# Side-chain swaps in a minibinder against an HTH-type transcriptional regulator

The target was a helix-turn-helix (HTH) transcriptional regulator from Alphaproteobacteria, or possibly one domain of it. Its site was almost entirely helical, with aromatic and aliphatic side chains interspersed with charged ones.

Target sequence: MEQQAWDALADPTRRQVFELVARTPSHVQILADKLPVSRPAVSQHLKVLRDAGLVGAKKEGTRQIYFADQRGLAGLRRWMEQFWDEALANYQAEFREGEND

The starting minibinder had 69 residues and met this site with three helices.

Starting sequence: SEYDNATPREVFRAARALLAGEVPVHIFLHSLDIPRAGLRRGLSGDEAFRAAARLVAAWQRDPERYEHL

Modelled complex:
């Protein structure tokens, strides 16, 4: 799961597509208008992102609207969390030792 | 690196924001790039996590500087 998400975000253009979608749910033409890539290329990037669980789609009228899938983002956060329990405890100890805010 | 100036308190606050999903997606993704590369180079999870948190702390100090990161 996490590796597929990481692989999906390795391409700089596909990462830009994801960032735009995360800011504002968008259909393919809107994304193609904002990026120096063709509409078919945007569609392919969205497919890779969707297959990785990072993007969802819903129908609005005659078009698909793409949005960032919180399940995919949560997967990336869980990947970080596996390393963070010890590190957070160390920082919390330093913070409490200084008794500051 | 430019992120080494963060205090422990700033790093802790930044780490909490990352886990809570309170960081814009572009900052979040860049904060993950560092530990991903670091783990591939042999950094421990703790070292990689600190590097990510330091990036977020830098963004919290000066969001405009990192708008186009």
């Amino acid at each position: 799961m996490e590796q597929q998400a990481w692989d999906a975000l390795a391409d700089p253009t596909r990462r830009q597509v994801f960032e735009l979608v995360a800011r504002t749910p968008s259909h393919v033409q809107i994304l193609a208008d904002k990026l120096p890539v063709s509409r078919p290329a945007v569609s392919q990037h969205l497919k890779v992102l969707r297959d990785a669980g990072l993007v969802g789609a819903k129908k609005e009228g005659t078009r698909q609207i793409y949005f960032a899938d919180q399940r995919g983002l949560a997967g990336l956060r869980r990947w970080m969390e596996q390393f963070w329990d010890e590190a957070l405890a160390n920082y919390q100890a330093e913070f409490r030792e200084g008794e500051n805010d | 690196s430019e992120y080494d100036n963060a205090t422990p308190r700033e790093v802790f606050r930044a780490a909490r924001a990352l886990l809570a999903g309170e960081v814009p997606v572009h900052i979040f993704l860049h904060s993950l790039d560092i530990p991903r590369a670091g783990l591939r180079r042999g950094l421990s999870g703790d070292e990689a996590f600190r590097a990510a948190a330091r990036l977020v702390a830098a963004w919290q100090r000066d969001p405009e500087r990192y708008e186009h990161l």

All structures and outcomes here were computed rather than measured, so read every effect on binding as a prediction. A script chose the swaps, making each candidate from the best design so far.

## P8M

The binder's Pro8, in helix 1, only grazed the target's Tyr91. With methionine in its place, the binder was predicted to bind more loosely than the starting design. The candidate could not be placed reliably on the target, so contacts offered no explanation. Proline may have helped define the start of the helix.

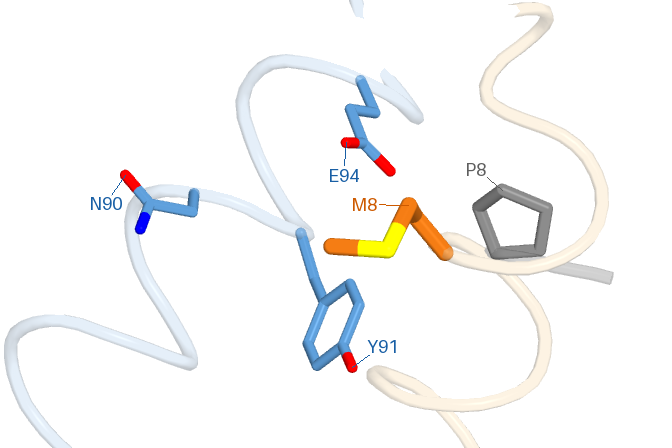
P8M laid onto the earlier design's pose, with the old side chain gray, the new one orange and target Asn90, Tyr91 and Glu94 blue. Only one of the repeated predictions is pictured each time, with dashes for its possible hydrogen bonds; the text goes by what most predictions agree on, which may be fewer bonds.

## P35L

Pro35, within binder helix 2, rested against the target's Trp79 and Met80. Swapping it for leucine left a far stronger predicted binder, which became the best design so far.

Leu35 kept both contacts and also reached target Phe83. Elsewhere, binder Arg16, Phe28 and Arg36 picked up target Trp84, Met80 and Trp79, respectively, while binder Leu29 lost a backbone hydrogen bond to target Arg15. Leucine probably filled this hydrophobic patch better, and it may also have steadied the helix by supplying the backbone NH that proline lacks.

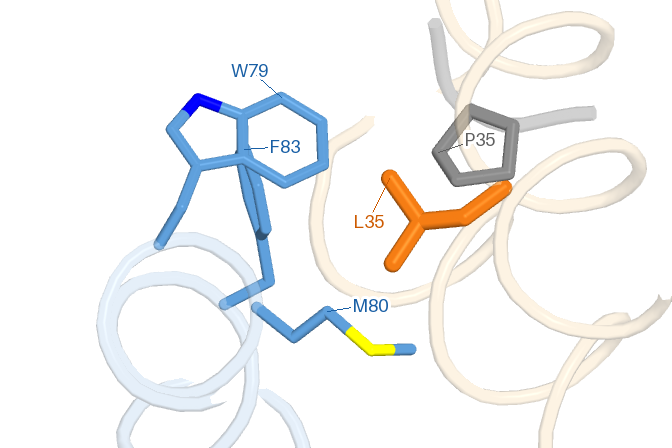
P35L with target Trp79, Met80 and Phe83.

## L29F

Leu29 in binder helix 2 lay against the target's Arg15, Phe18 and Glu19. When phenylalanine went in, predicted affinity fell sharply relative to the P35L design. The ring reached target Leu9 but gave up Glu19, and binder Arg16 came off target Trp84. A broad, rigid ring perhaps fitted this space less well than a branched chain.

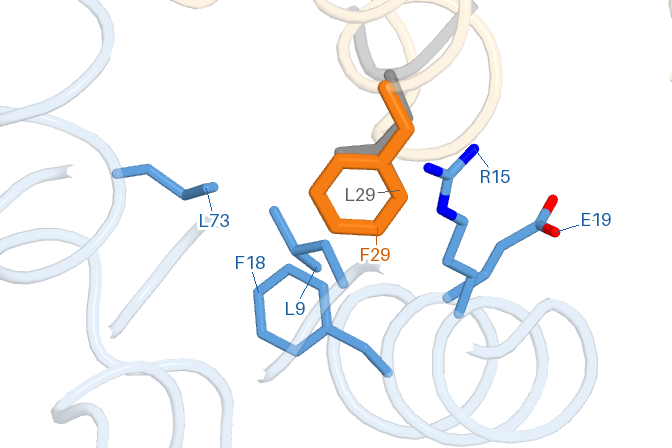
L29F with target Leu9, Arg15, Phe18, Glu19 and Leu73.

## R36F

Arg36, also in binder helix 2, touched the target's Trp6 and Trp79. Once R36F was introduced, the design became a much weaker binder in the prediction. Phenylalanine still met both tryptophans, while binder Leu39 lost target Phe83 and binder Phe49 gained target Met80. Tryptophan rings attract cations, so the missing positive charge may have mattered.

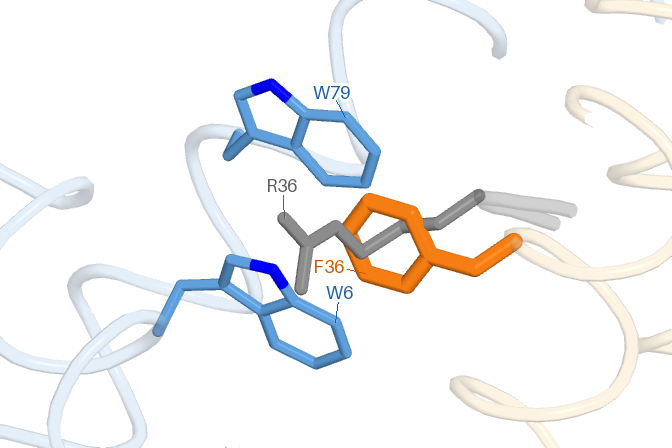
R36F beside target Trp6 and Trp79.

## F28D

Phe28 in binder helix 2 sat among the target's Leu73, Leu76, Arg77 and Met80. For the aspartate variant, computed affinity declined steeply, and no trustworthy bound arrangement emerged. The swap likely removed a large nonpolar surface and put a charge where it would be costly to bury.

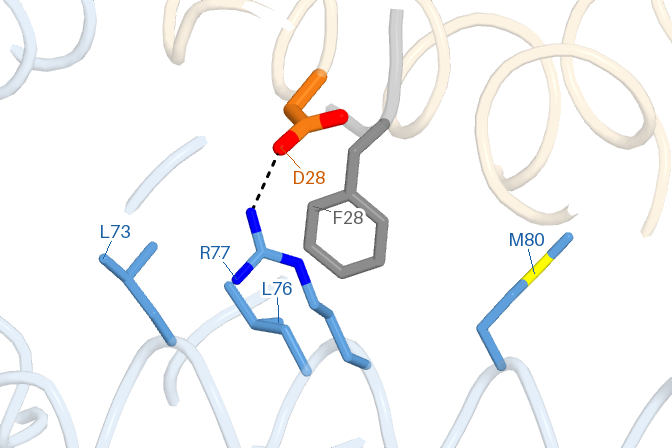
F28D with target Leu73, Leu76, Arg77 and Met80.

## G45P

Gly45 in binder helix 3 made only glancing contact with the target's Phe83 and Glu86. With proline there, the binder was predicted to bind about as before, and the swap was not kept. Pro45 leaned on Phe83 and binder His26 reached target Arg23, but binder Val11 and Arg50 left target Tyr91. The gains and losses may have cancelled.

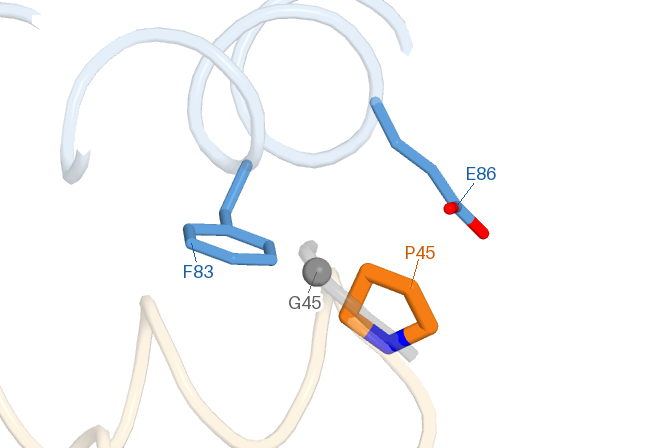
G45P near target Phe83 and Glu86.

## G45R

The next candidate put arginine at the same lightly engaged glycine. G45R left a roughly equal predicted binder, so glycine stayed. Arg45 touched target Phe83 and hydrogen-bonded to the backbone of target Gln82. A bond at the rim of an interface competes with water, which could explain the lack of benefit.

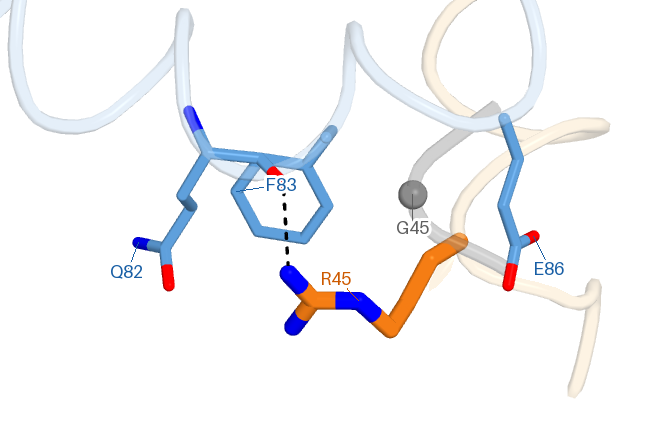
G45R near target Gln82, Phe83 and Glu86.

## R36E

This swap reversed the charge of binder Arg36, beside the target's Trp6 and Trp79. When glutamate went in, modelled affinity fell. Glu36 kept only Trp6, although binder Leu29 regained its backbone hydrogen bond to target Arg15. Together with R36F, this suggested a preference for positive charge near the tryptophans.

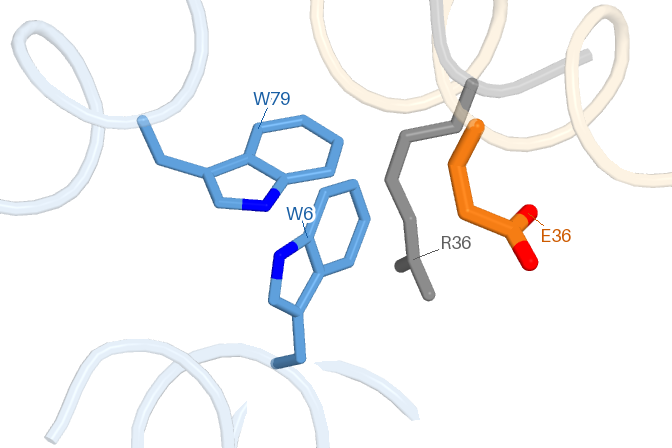
R36E beside target Trp6 and Trp79.

## L19M

Leu19 in binder helix 1 contacted the target's Met80, Glu81 and Trp84. Once methionine was introduced, predicted binding became neither tighter nor weaker, and leucine was retained. Met19 held those contacts and added target Arg77, while binder Arg50 lost target Tyr91. Either nonpolar chain apparently covered the patch adequately.

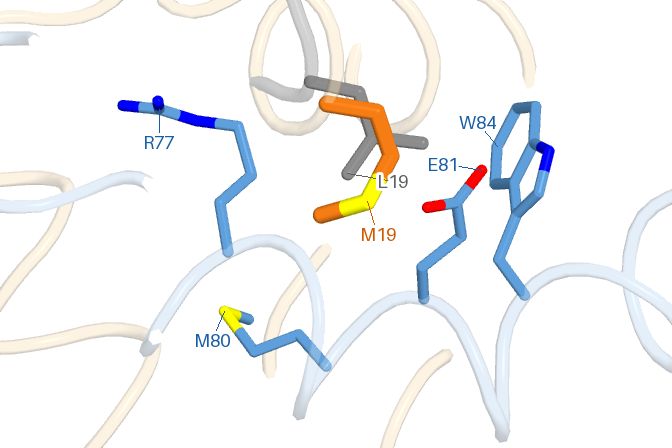
L19M with target Arg77, Met80, Glu81 and Trp84.

## R9L

Arg9 in binder helix 1 lay on the target's Phe95 and formed a salt bridge with its Glu99. For the leucine variant, computed affinity held steady, and the swap was set aside. Leu9 lost both interactions and merely brushed target Tyr91. That salt bridge to a target loop probably contributed little, though the return of binder Leu29's hydrogen bond to target Arg15 may have compensated.

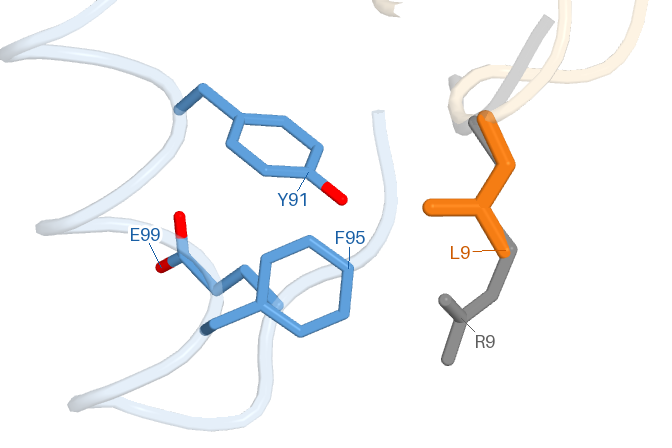
R9L with target Tyr91, Phe95 and Glu99.

## R36K

Here lysine replaced binder Arg36 against the target's Trp6 and Trp79. With this swap in place, the binder was expected to bind much as before, so arginine remained. Lys36 touched only Trp6, just as glutamate had, yet carried no clear penalty. Charge therefore seemed more important here than contact with Trp79.

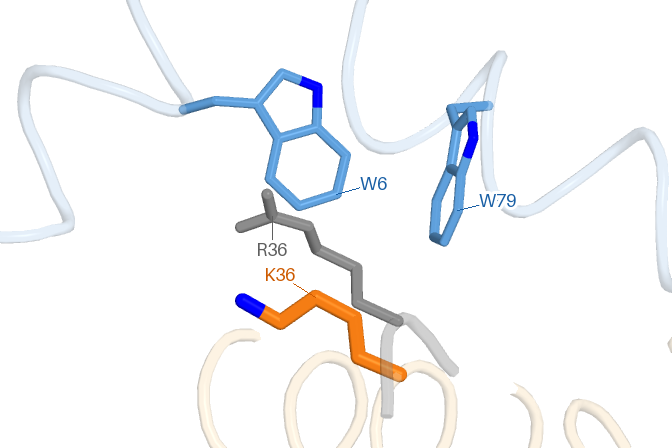
R36K beside target Trp6 and Trp79.

## L18P

Leu18 in binder helix 1 pressed against the target's Met80. Proline at this position left a far weaker predicted binder. Pro18 still touched Met80 and gained a backbone hydrogen bond to target Arg77, but binder Phe12 lost target Trp84. Proline this far into a helix probably distorted it, disturbing contacts some distance away.

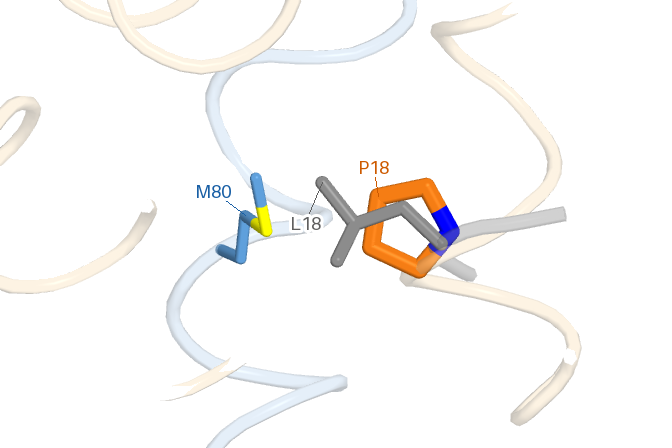
L18P against target Met80.

## G45W

Binder Gly45, which scarcely reached the target's Phe83 and Glu86, was next swapped for tryptophan. When it went in, predicted affinity dropped a long way. Trp45 engaged both residues, but binder Leu39 lost target Trp79 and binder Phe49 lost target Phe83. Since compact proline and flexible arginine were tolerated, the bulky, rigid ring may have pushed its neighbours out of place.

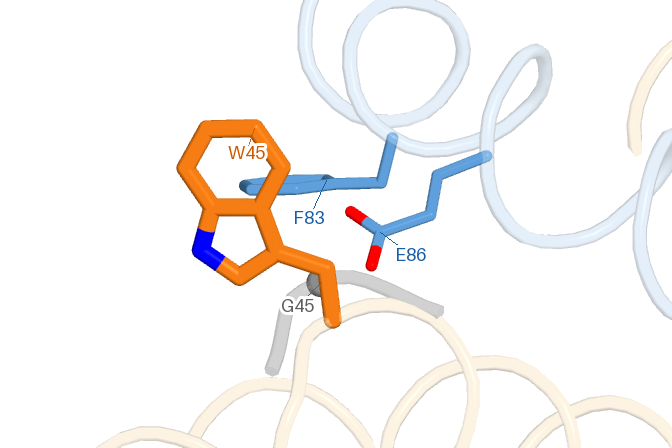
G45W near target Phe83 and Glu86.

## A20R

Ala20 in binder helix 1 was only marginally in contact with the target's Arg77. Once A20R was introduced, the design became a tighter predicted binder, and the swap joined P35L in the best design so far.

Arg20 likewise only skimmed Arg77. Binder His26 gained target Arg23, and binder Arg36 lost target Trp79. The His26 contact had also appeared in candidates that made no difference, so the contacts did not explain the gain.

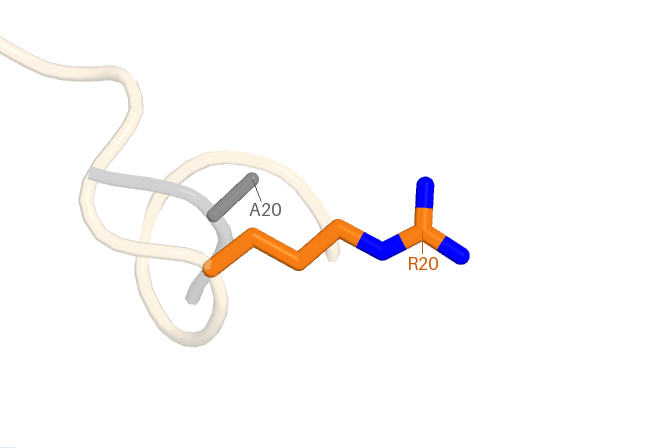
A20R, with no target residue close enough to be drawn.

## E67D

Glu67, in a loop near the binder's C-terminus, held the target's Arg23 through a salt bridge and a backbone hydrogen bond. For the aspartate variant, modelled affinity stayed level with the design carrying P35L and A20R, and glutamate was kept. The shorter Asp67 preserved the hydrogen bond but lost the salt bridge, suggesting that this ion pair added little.

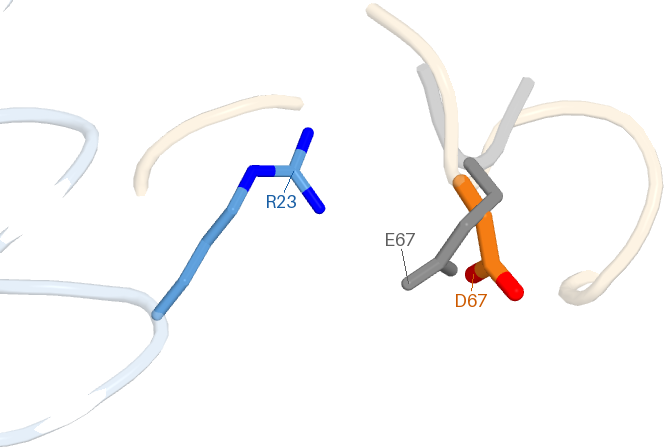
E67D beside target Arg23.

## L35H

Binder Leu35 nestled against the target's Trp79, Met80 and Phe83. With histidine substituted, the binder was predicted to bind far more loosely. His35 touched the same residues, while binder Phe49 lost target Phe83. Burying a polar ring in this greasy patch probably cost more than its contacts repaid.

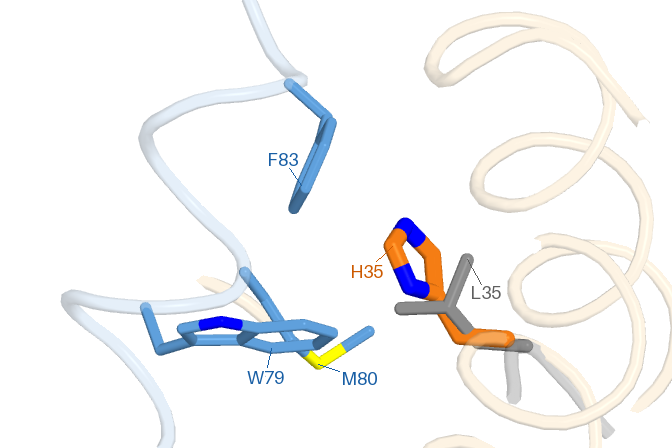
L35H with target Trp79, Met80 and Phe83.

## F28Y

This swap added a hydroxyl to binder Phe28, whose neighbours were the target's Leu73, Leu76, Arg77 and Met80. F28Y left a much weaker binder in the prediction. Tyr28 hydrogen-bonded to the backbone of Leu73 and Arg77 but lost Leu76, which binder Leu32 picked up. The new bonds likely failed to pay for stripping water from the hydroxyl and making room for it.

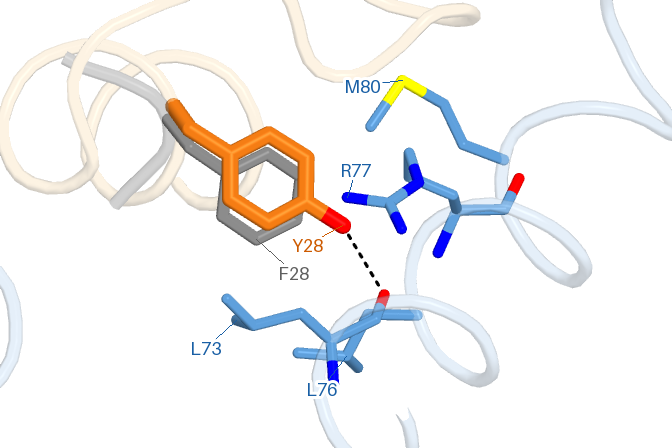
F28Y with target Leu73, Leu76, Arg77 and Met80.

## The resulting design

The best design overall carried P35L and A20R. It was predicted to bind far better than the start, with a confidently modelled interface.

Final sequence: SEYDNATPREVFRAARALLRGEVPVHIFLHSLDILRAGLRRGLSGDEAFRAAARLVAAWQRDPERYEHL

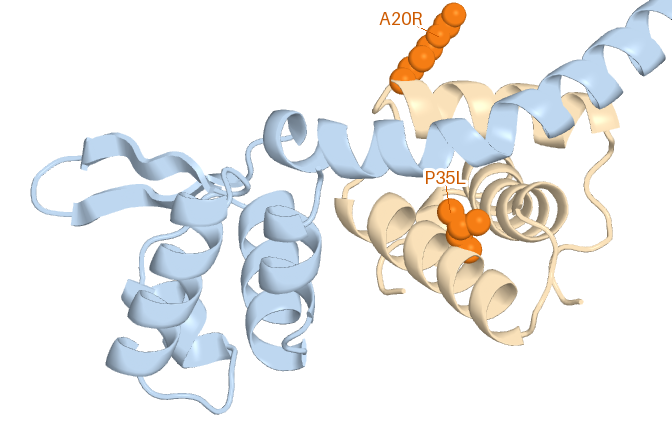
The whole final complex, with the target pale blue, the binder pale orange and the P35L and A20R side chains as orange spheres.

## What this target wants from a binder

The predictions favored a nonpolar face on binder helix 2. That meant leucine at 35 against target Trp79, Met80 and Phe83, phenylalanine at 28 against target Leu73 and Leu76, and leucine rather than phenylalanine at 29 beside target Phe18. At binder position 36, they favored arginine or lysine next to target Trp6.

On binder helix 1, they supported leucine at 18 and either leucine or methionine at 19, around target Met80 and Trp84. Arginine was favored over alanine at 20, for unclear reasons. Binder Phe12, Leu32, Leu39 and Phe49 extended the modelled hydrophobic surface, and binder Asp33 paired with target Arg15, but none of these was varied. The salt bridges from binder Arg9 and Glu67 each looked dispensable.

In the binder, the predictions argued against polar or charged groups at 28 and 35, phenylalanine or glutamate at 36, and tryptophan at 45. Proline depended on its location: it was preferred to methionine at 8 and tolerated at 45, but disfavored within the helices at 18 and 35.